# A minibinder at the tryptophan site of an alpha/beta fold hydrolase

A tryptophan on a surface helix is the most distinctive residue of this site on an alpha/beta fold hydrolase from Streptomycetaceae. Mutants of a 91-residue minibinder against it were each compared with the template, meaning the best design up to that point. All structures and binding changes were computed from predicted interfaces, and none was measured.

Target: MTDLYCFPHSGGFSYQFRALGQVIAPLSPRPVDYPKVGARDGSPEGVGDFVRRWLASCDGVDFGGACLYGQSLGGLMAFEAAVQLEQRGTPAAGVVIAAALPFSHSAMPRLDYELCSQEELLDWSFGTVQGREPSGAEREVFRWLSPRLRRDLRMYAGYTPDGRLDLTPALVLQATGDRVCPPPTQHYWAERISRLDWREIDAGHLFHMDAPAVTAAAVRDWRST

Starting binder: MVEVEDLKDKEKIRKYAEYLDEELLKAVINMLVKEGDDVTDEVFEENKKMLDTPEGKAELLVKLLAMMYLMGMEEEMLELVNYLEKKKEEK

Predicted complex (target, then binder):
């Protein structure tokens, strides 16, 4: 069993990796939680700072025997974690960068995510990402979830990858129906990853949740080659 | 057999909502706050008022289930409904 550390999408929760975890053996998912808005230890200053703090909290973990996975924002988190691990001389066994482009190369709207309206966030979260309308109940409870979503989108918008992976094998996983980070995404990553493979699947942006079986099959196939 | 898709429909969950009470609401909100954002005092006081009528309880239950769904807590959605069914049977 190989541990798979999974970084959520913007506004996502560790629970959303359960479906993938049920079908991705022999990999053993370990979902990562982003901190609560207003946590006593303070919010991370961005992707790099979050990853540095997360790695410090992982004392004793042998990343040389573990893989990283990240969806959307989480793909940038996983890339950054892999970069920091290489810089420490302890590269991960592999990294999966799923449905991910930096903000500048994405189809994200140009909003000030700290100050934009709830309706703008709703339109993005349901319309752009999921291709559906929220229910009345979903619309009402969205205000309880939006502070976390805003924090995560600010981290996303503020991150530009500036490191390289020369040792860590990577899989870039992209989806034909992705309206946020549409294919081809592998061209961006090929400029900074020496050991890169890629796969394309017939799914939407959040395929770790919505198409776990095909996601798992792509990751397992990559690991066995 | 209760499916997650049934739990998105207020009319289908109305029968379970009759057994929602203040103690359970507080427990569910505390669980969601641990996993979500910290808006506890305002959320609890607003939602507590909904327990005063059957329509309010139904509206409250569908909102709690919707939040769980958006957070990926499908197993917990089913557990809440099962708990409410047991409270019905104890009546």
């Amino acid at each position: 069993m190989t541990d798979l550390y999974c970084f959520p999408h913007s506004g996502g929760f560790s629970y959303q990796f359960r479906a993938l975890g049920q079908v991705i053996a022999p990999l053993s998912p370990r979902p990562v939680d982003y901190p609560k808005v207003g946590a006593r230890d303070g919010s991370p200053e961005g992707v790099g700072d979050f990853v540095r703090r997360w790695l410090a909290s992982c004392d004793g973990v042998d990343f040389g025997g573990a893989c990283l996975y990240g969806q959307s924002l989480g793909g940038l988190m996983a890339f950054e974690a892999a970069v920091q691990l290489e810089q420490r001389g302890t590269p991960a066994a592999g990294v999966v960068i799923a449905a991910a482009l930096p903000f500048s190369h994405s189809a994200m709207p140009r909003l000030d995510y700290e100050l934009c309206s709830q309706e703008e966030l709703l339109d993005w979260s349901f319309g752009t990402v999921q291709g559906r309308e929220p229910s009345g109940a979903e619309r009402e409870v969205f205000r309880w979830l939006s502070p976390r979503l805003r924090r995560d989108l600010r981290m996303y918008a503020g991150y530009t990858p500036d490191g390289r992976l020369d040792l860590t094998p990577a899989l870039v996983l992209q989806a034909t129906g992705d309206r946020v980070c549409p294919p081809p995404t592998q061209h961006y990553w090929a400029e900074r990853i020496s050991r890169l493979d890629w796969r394309e699947i017939d799914a939407g942006h959040l395929f770790h949740m919505d198409a776990p079986a095909v996601t798992a099959a792509a990751v397992r196939d990559w690991r066995s080659t | 057999m209760v499916e997650v898709e049934d739990l998105k429909d207020k009319e289908k969950i109305r029968k379970y909502a009759e057994y929602l009470d203040e103690e359970l609401l507080k427990a569910v909100i505390n669980m969601l706050v641990k996993e979500g954002d910290d808006v506890t005092d305002e959320v609890f006081e607003e939602n507590k008022k909904m327990l005063d009528t059957p329509e309010g309880k139904a509206e409250l239950l569908v909102k709690l289930l919707a939040m769980m769904y958006l957070m990926g807590m499908e197993e917990e959605m089913l557990e809440l409904v099962n708990y409410l069914e047991k409270k019905k049977e104890e009546k």

## Helix 5 and the neighbouring loops

The first mutant was Asp37Asn/Met71Leu. Asp37, in a binder loop, had no stable partner, while Met71, on helix 5, rested against the target's Phe13 and Leu145. Benchmarked against the template, the mutant ranked lower for predicted binding. Asn37 remained unengaged, and Leu71 kept Phe13 but lost Leu145, perhaps because leucine lacks methionine's reach.

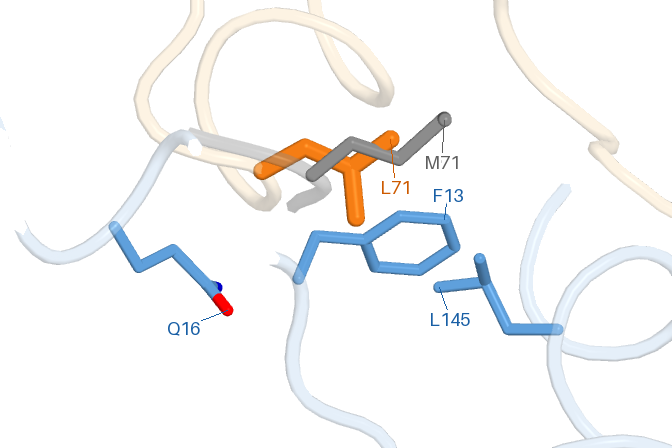
Met71Leu beside the target's Phe13, Gln16 and Leu145, with the old side chain gray, the new one orange and target residues blue. Each close-up shows one of several predicted models, with close polar atoms joined by dashes; the text goes by what most predictions agree on, which may be fewer bonds.

Val39Asn/Gly72Glu changed two loop residues: Val39 made no consistent contact, and Gly72 grazed the target's Tyr15, Gln16 and Arg18. Upon these mutations, the complex was predicted to form far less readily. No reliable pose emerged. Glutamate may have crowded the space beside the glycine, though neither mutation was tested alone.

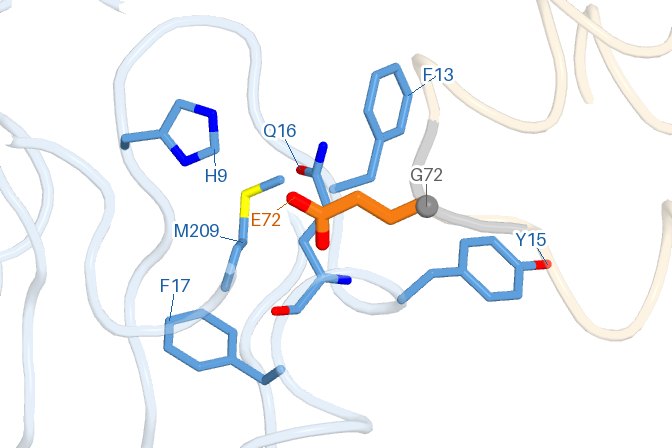
Gly72Glu, laid onto the template's pose, with the target's His9, Phe13, Tyr15, Gln16, Phe17 and Met209.

Asp37Ala/Leu70Phe altered the unengaged Asp37 along with helix 5's Leu70, which nestled among the target's Phe126, Glu138 and Leu145 and made a backbone hydrogen bond to Gln16. In modelled binding, the advantage went to the template. Phe70 kept the hydrogen bond but packed only against Leu145, which the binder's Met71 lost. Ala37 brushed the target's Phe13 and Trp144, and the binder gained contacts from Ile29 and Asp38 to Trp144 and from Glu35 to Tyr15. A poorly fitting ring may have outweighed those additions.

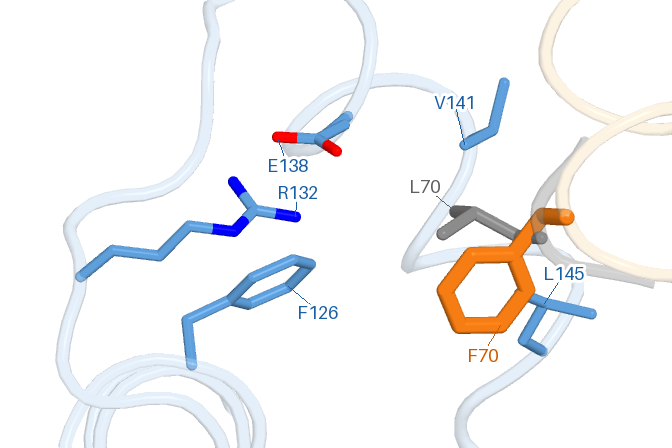
Leu70Phe among the target's Phe126, Arg132, Glu138, Val141 and Leu145.

Glu59Gln/Lys63Leu lay further back along helix 5. Glu59 sat near the like charge of the target's Glu140, while Lys63 formed a salt bridge with that glutamate and also leaned on Ala137 and Val141. Relative to the template, predicted binding deteriorated sharply. The mutant could not be placed with confidence, so contacts offered no explanation.

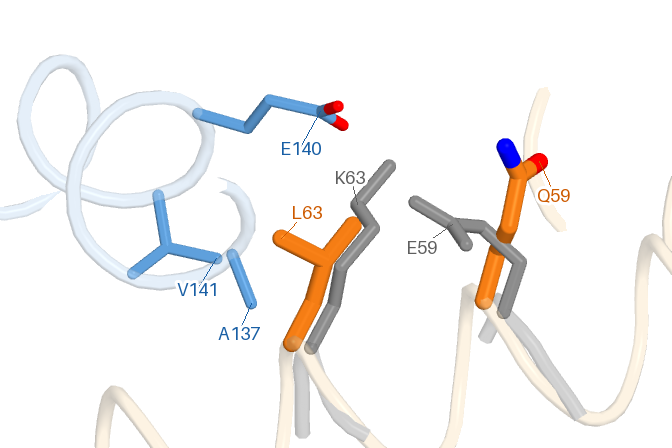
Glu59Gln/Lys63Leu, superimposed on the template's pose, near the target's Ala137, Glu140 and Val141.

## Helix 4 and the loop before it

Val39Ile added one carbon to a loop residue that had no lasting contact with the target. The mutant showed a loss in computed affinity. Ile39 found no partner either, and the binder shifted its pose, for reasons the contacts left unclear.

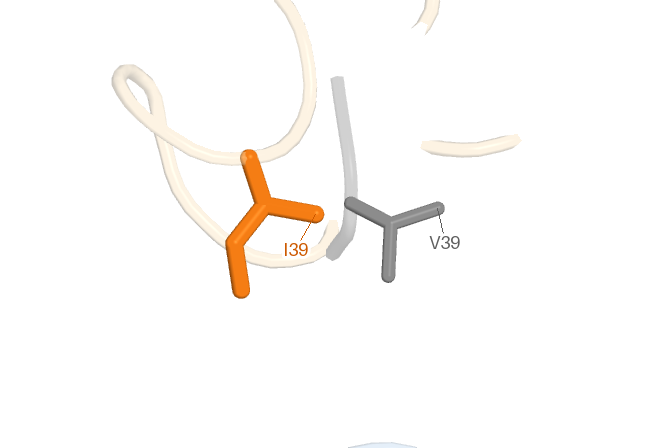
Val39Ile, with the template laid onto the new pose and no target residue near enough to draw.

Val43Met/Leu70Val replaced the helix 4 valine lying against the target's Trp144 and the leucine seated among its Phe126, Glu138 and Leu145. This mutant ranked far below the template for predicted binding. It had no trustworthy pose. Valine may have been too short at position 70, and it favors helices less than leucine does, but Met43 could share the blame.

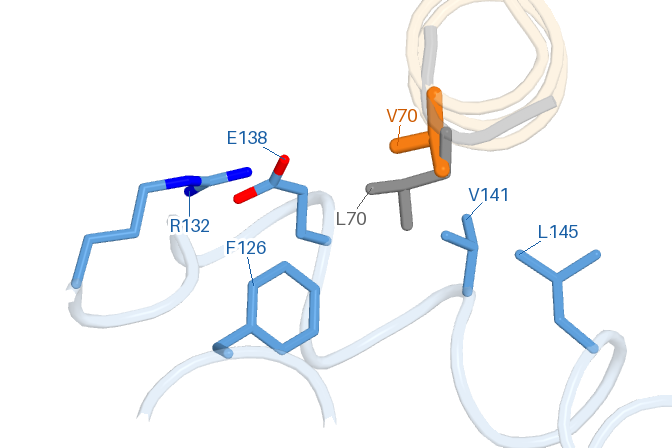
Leu70Val with the target's Phe126, Arg132, Glu138, Val141 and Leu145.

Val43Asp put a charge where valine had met the target's Trp144. With this mutation, the modelled complex formed less readily. Asp43 only skimmed the tryptophan, and the binder's Asn47 lost its packing there, suggesting that a carboxylate was a poor substitute for nonpolar contact in this setting.

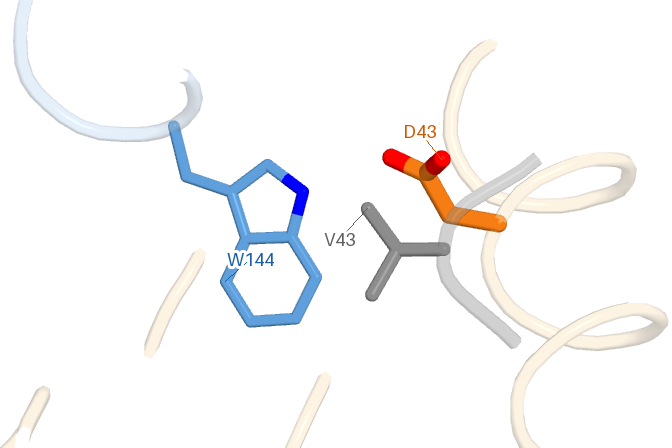
Val43Asp next to the target's Trp144.

Asp37Leu/Val43Asp combined that same replacement beside the target's Trp144 with a leucine at the unengaged loop position. Against the template, the predicted advantage went to the mutant, which became the new template. Leu37 packed against the target's Phe13, Trp144 and Leu145, while Asp43 made a salt bridge with Arg143 and a hydrogen bond to Trp144. The binder's Glu35 gained a hydrogen bond to the target's Tyr15, although Met71 lost Leu145. Since Val43Asp alone had done harm, Leu37 evidently made the difference, probably by covering a hydrophobic patch.

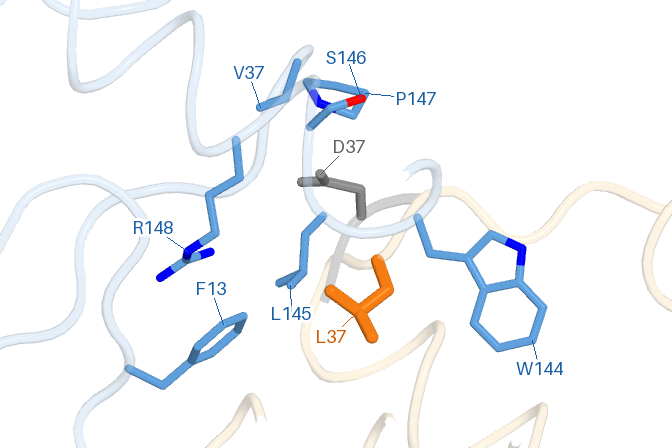
Asp37Leu with target residues including Phe13, Trp144, Leu145 and Pro147.

## Around the target's tryptophan helix

In this template, the binder's Val39 lay against the target's Trp144, and Lys63 paired with Glu140 and touched Val141. With Val39Ile/Lys63Asn, predicted binding improved, and both mutations were carried forward. Ile39 stayed on Trp144, Asp43 added packing there, and Asn63 kept Val141 without the salt bridge. Isoleucine's extra carbon may have become useful once the loop reached the tryptophan, although the two mutations were not separated here.

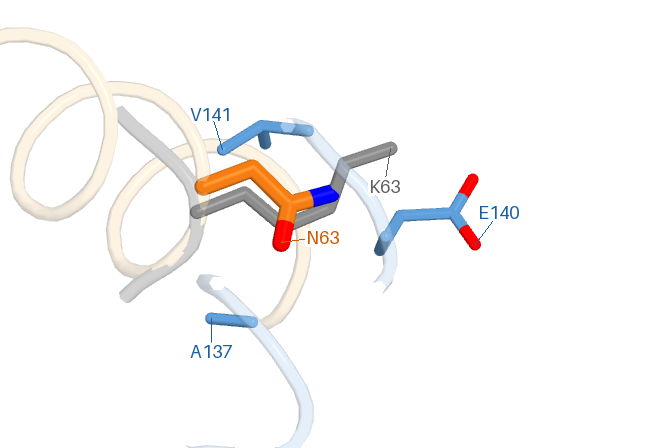
Lys63Asn facing the target's Ala137, Glu140 and Val141.

Leu37Tyr/Asp43Leu exchanged the leucine covering the target's Phe13 and Leu145 and the aspartate bonded to its Arg143 and Trp144. The result was a loss in predicted affinity. Tyr37 held only Leu145, and Leu43 touched Trp144 without polar bonds. The binder's Met67 gained Leu145, but its Asp38 lost both a backbone hydrogen bond with Trp144 and contact with the target's Pro147, as though the loop had been unseated.

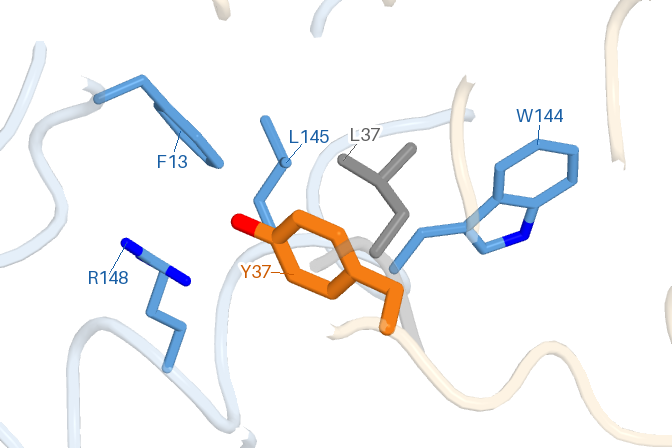
Leu37Tyr beside the target's Phe13, Trp144, Leu145 and Arg148.

Leu70Phe/Glu76Lys enlarged the leucine among the target's Phe126, Glu138 and Leu145 and reversed a helix 6 charge paired with its Arg18. Compared with the template, the mutant ranked far lower for computed binding. Phe70 kept the leucine's contacts and added Val141, whereas Lys76 lost the salt bridge and merely grazed Tyr15. The binder's Asn47 and Met67 gained packing, but its Glu35 and Asp38 lost their hydrogen bonds and Leu37 left the target's Leu145. Charge repulsion and a ring that displaced the binder could both have contributed.

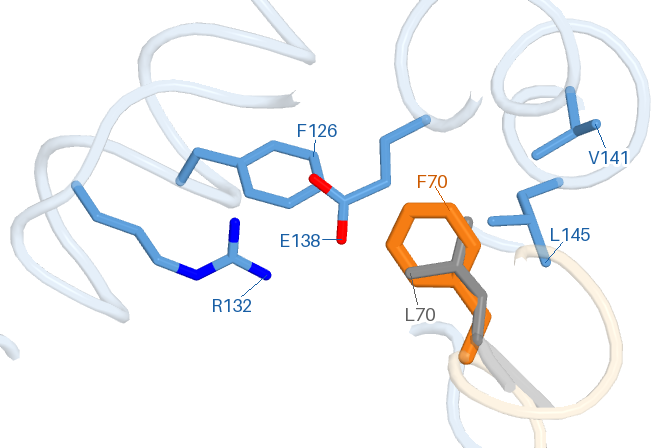
Leu70Phe surrounded by the target's Phe126, Arg132, Glu138, Val141 and Leu145.

Asn47Phe changed a helix 4 residue that by now scarcely reached the target's Trp144. Upon this mutation, the complex was predicted to form more readily, and the mutant became the template. Phe47 packed against the tryptophan, most likely because an aromatic ring offers an indole more nonpolar surface than a small amide does.

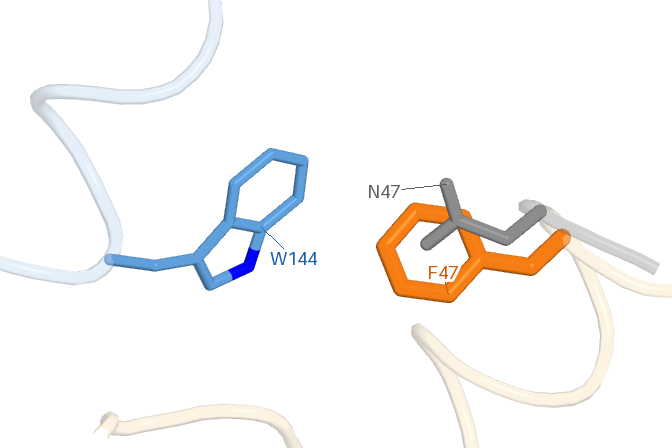
Asn47Phe alongside the target's Trp144.

## Along the face of helix 5

Glu23Lys/Asn63Lys involved a helix 3 glutamate with no regular target contact and the asparagine resting on the target's Val141. In predicted binding it was roughly a tie, and the template was retained. Lys23 found no partner, while Lys63 kept Val141 and restored the salt bridge to Glu140. That bridge apparently added little, which hints that Ile39 lay behind the earlier paired gain.

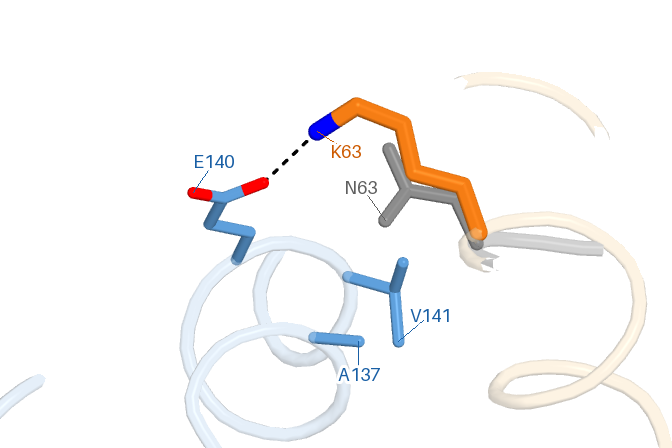
Asn63Lys opposite the target's Ala137, Glu140 and Val141.

Met67Tyr/Glu76Met replaced the methionine lying across the target's Val141 and Trp144 and the glutamate paired with its Arg18. Relative to the template, modelled binding deteriorated greatly. Tyr67 added Leu145 and the binder's Asp43 bridged to Arg143, but Met76 had no stable contact. The binder's Leu37 also came off Phe13 and Leu145, and Glu35 lost its hydrogen bond. The tyrosine may have pushed Leu37 aside, compounding the loss of the Arg18 pairing.

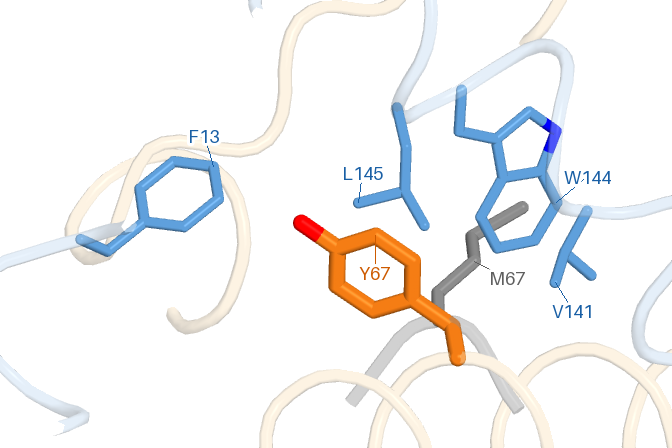
Met67Tyr among the target's Phe13, Val141, Trp144 and Leu145.

Phe47Tyr/Gly72Thr added a hydroxyl to the ring against the target's Trp144 and a side chain to the glycine skirting its Tyr15, Gln16 and Arg18. The mutant showed a large loss in expected affinity. Tyr47 traded packing for a hydrogen bond to Trp144, and Thr72 touched and hydrogen-bonded to Gln16. Meanwhile the binder's Asp38 and Ile39 lost their hold on the target, so the new polar bonds seem to have come at the loop's expense.

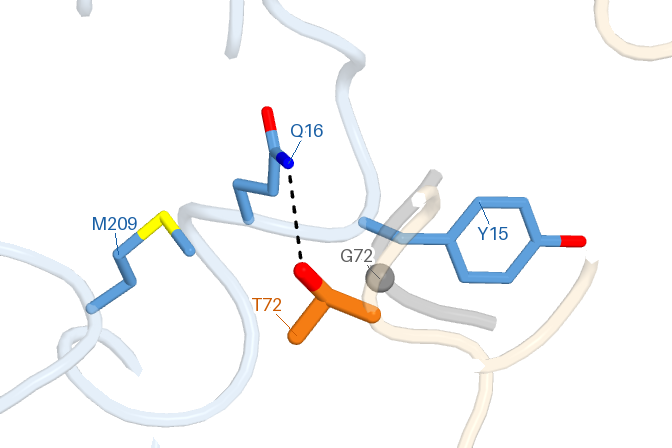
Gly72Thr near the target's Tyr15, Gln16 and Met209.

## The whole interface

The best design was Asp37Leu/Val39Ile/Val43Asp/Asn47Phe/Lys63Asn, which had a confidently modelled interface and ranked far above the start for predicted binding.

Final binder: MVEVEDLKDKEKIRKYAEYLDEELLKAVINMLVKEGLDITDEDFEEFKKMLDTPEGKAELLVNLLAMMYLMGMEEEMLELVNYLEKKKEEK

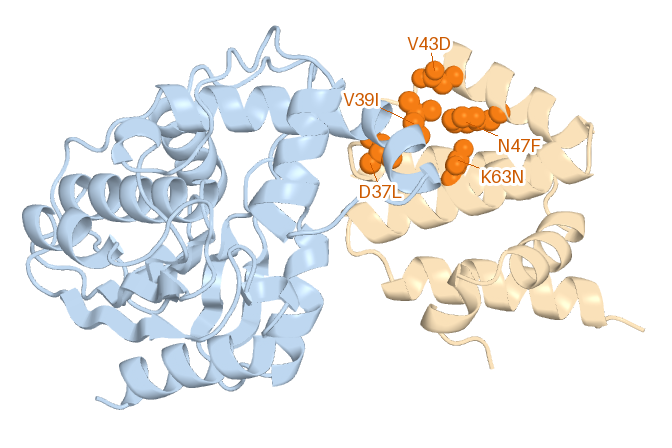
The final complex, with the target pale blue, the binder pale orange and side chains that differ from the start as orange spheres.

The predictions favor a binder that surrounds the target's Trp144 with nonpolar side chains, here Ile39, Phe47 and Met67, and covers the adjacent Phe13 and Leu145 with leucine at position 37. Hydrogen bonds from Asp43 and the Asp38 backbone complete that arrangement. Context matters, since Ile39 and Asp43 each lowered predicted binding alone and appeared in improved designs only alongside Leu37.

Elsewhere, the predictions favor keeping the binder's Leu70, Met71 and Gly72, with glutamates at 75 and 76 facing the target's Arg18, while position 63 accepts lysine or asparagine. They disfavor aromatic rings at 37, 67 and 70, valine at 70, a larger residue at 72 and loss of the acid at 76, although each of those warnings rests on double mutants.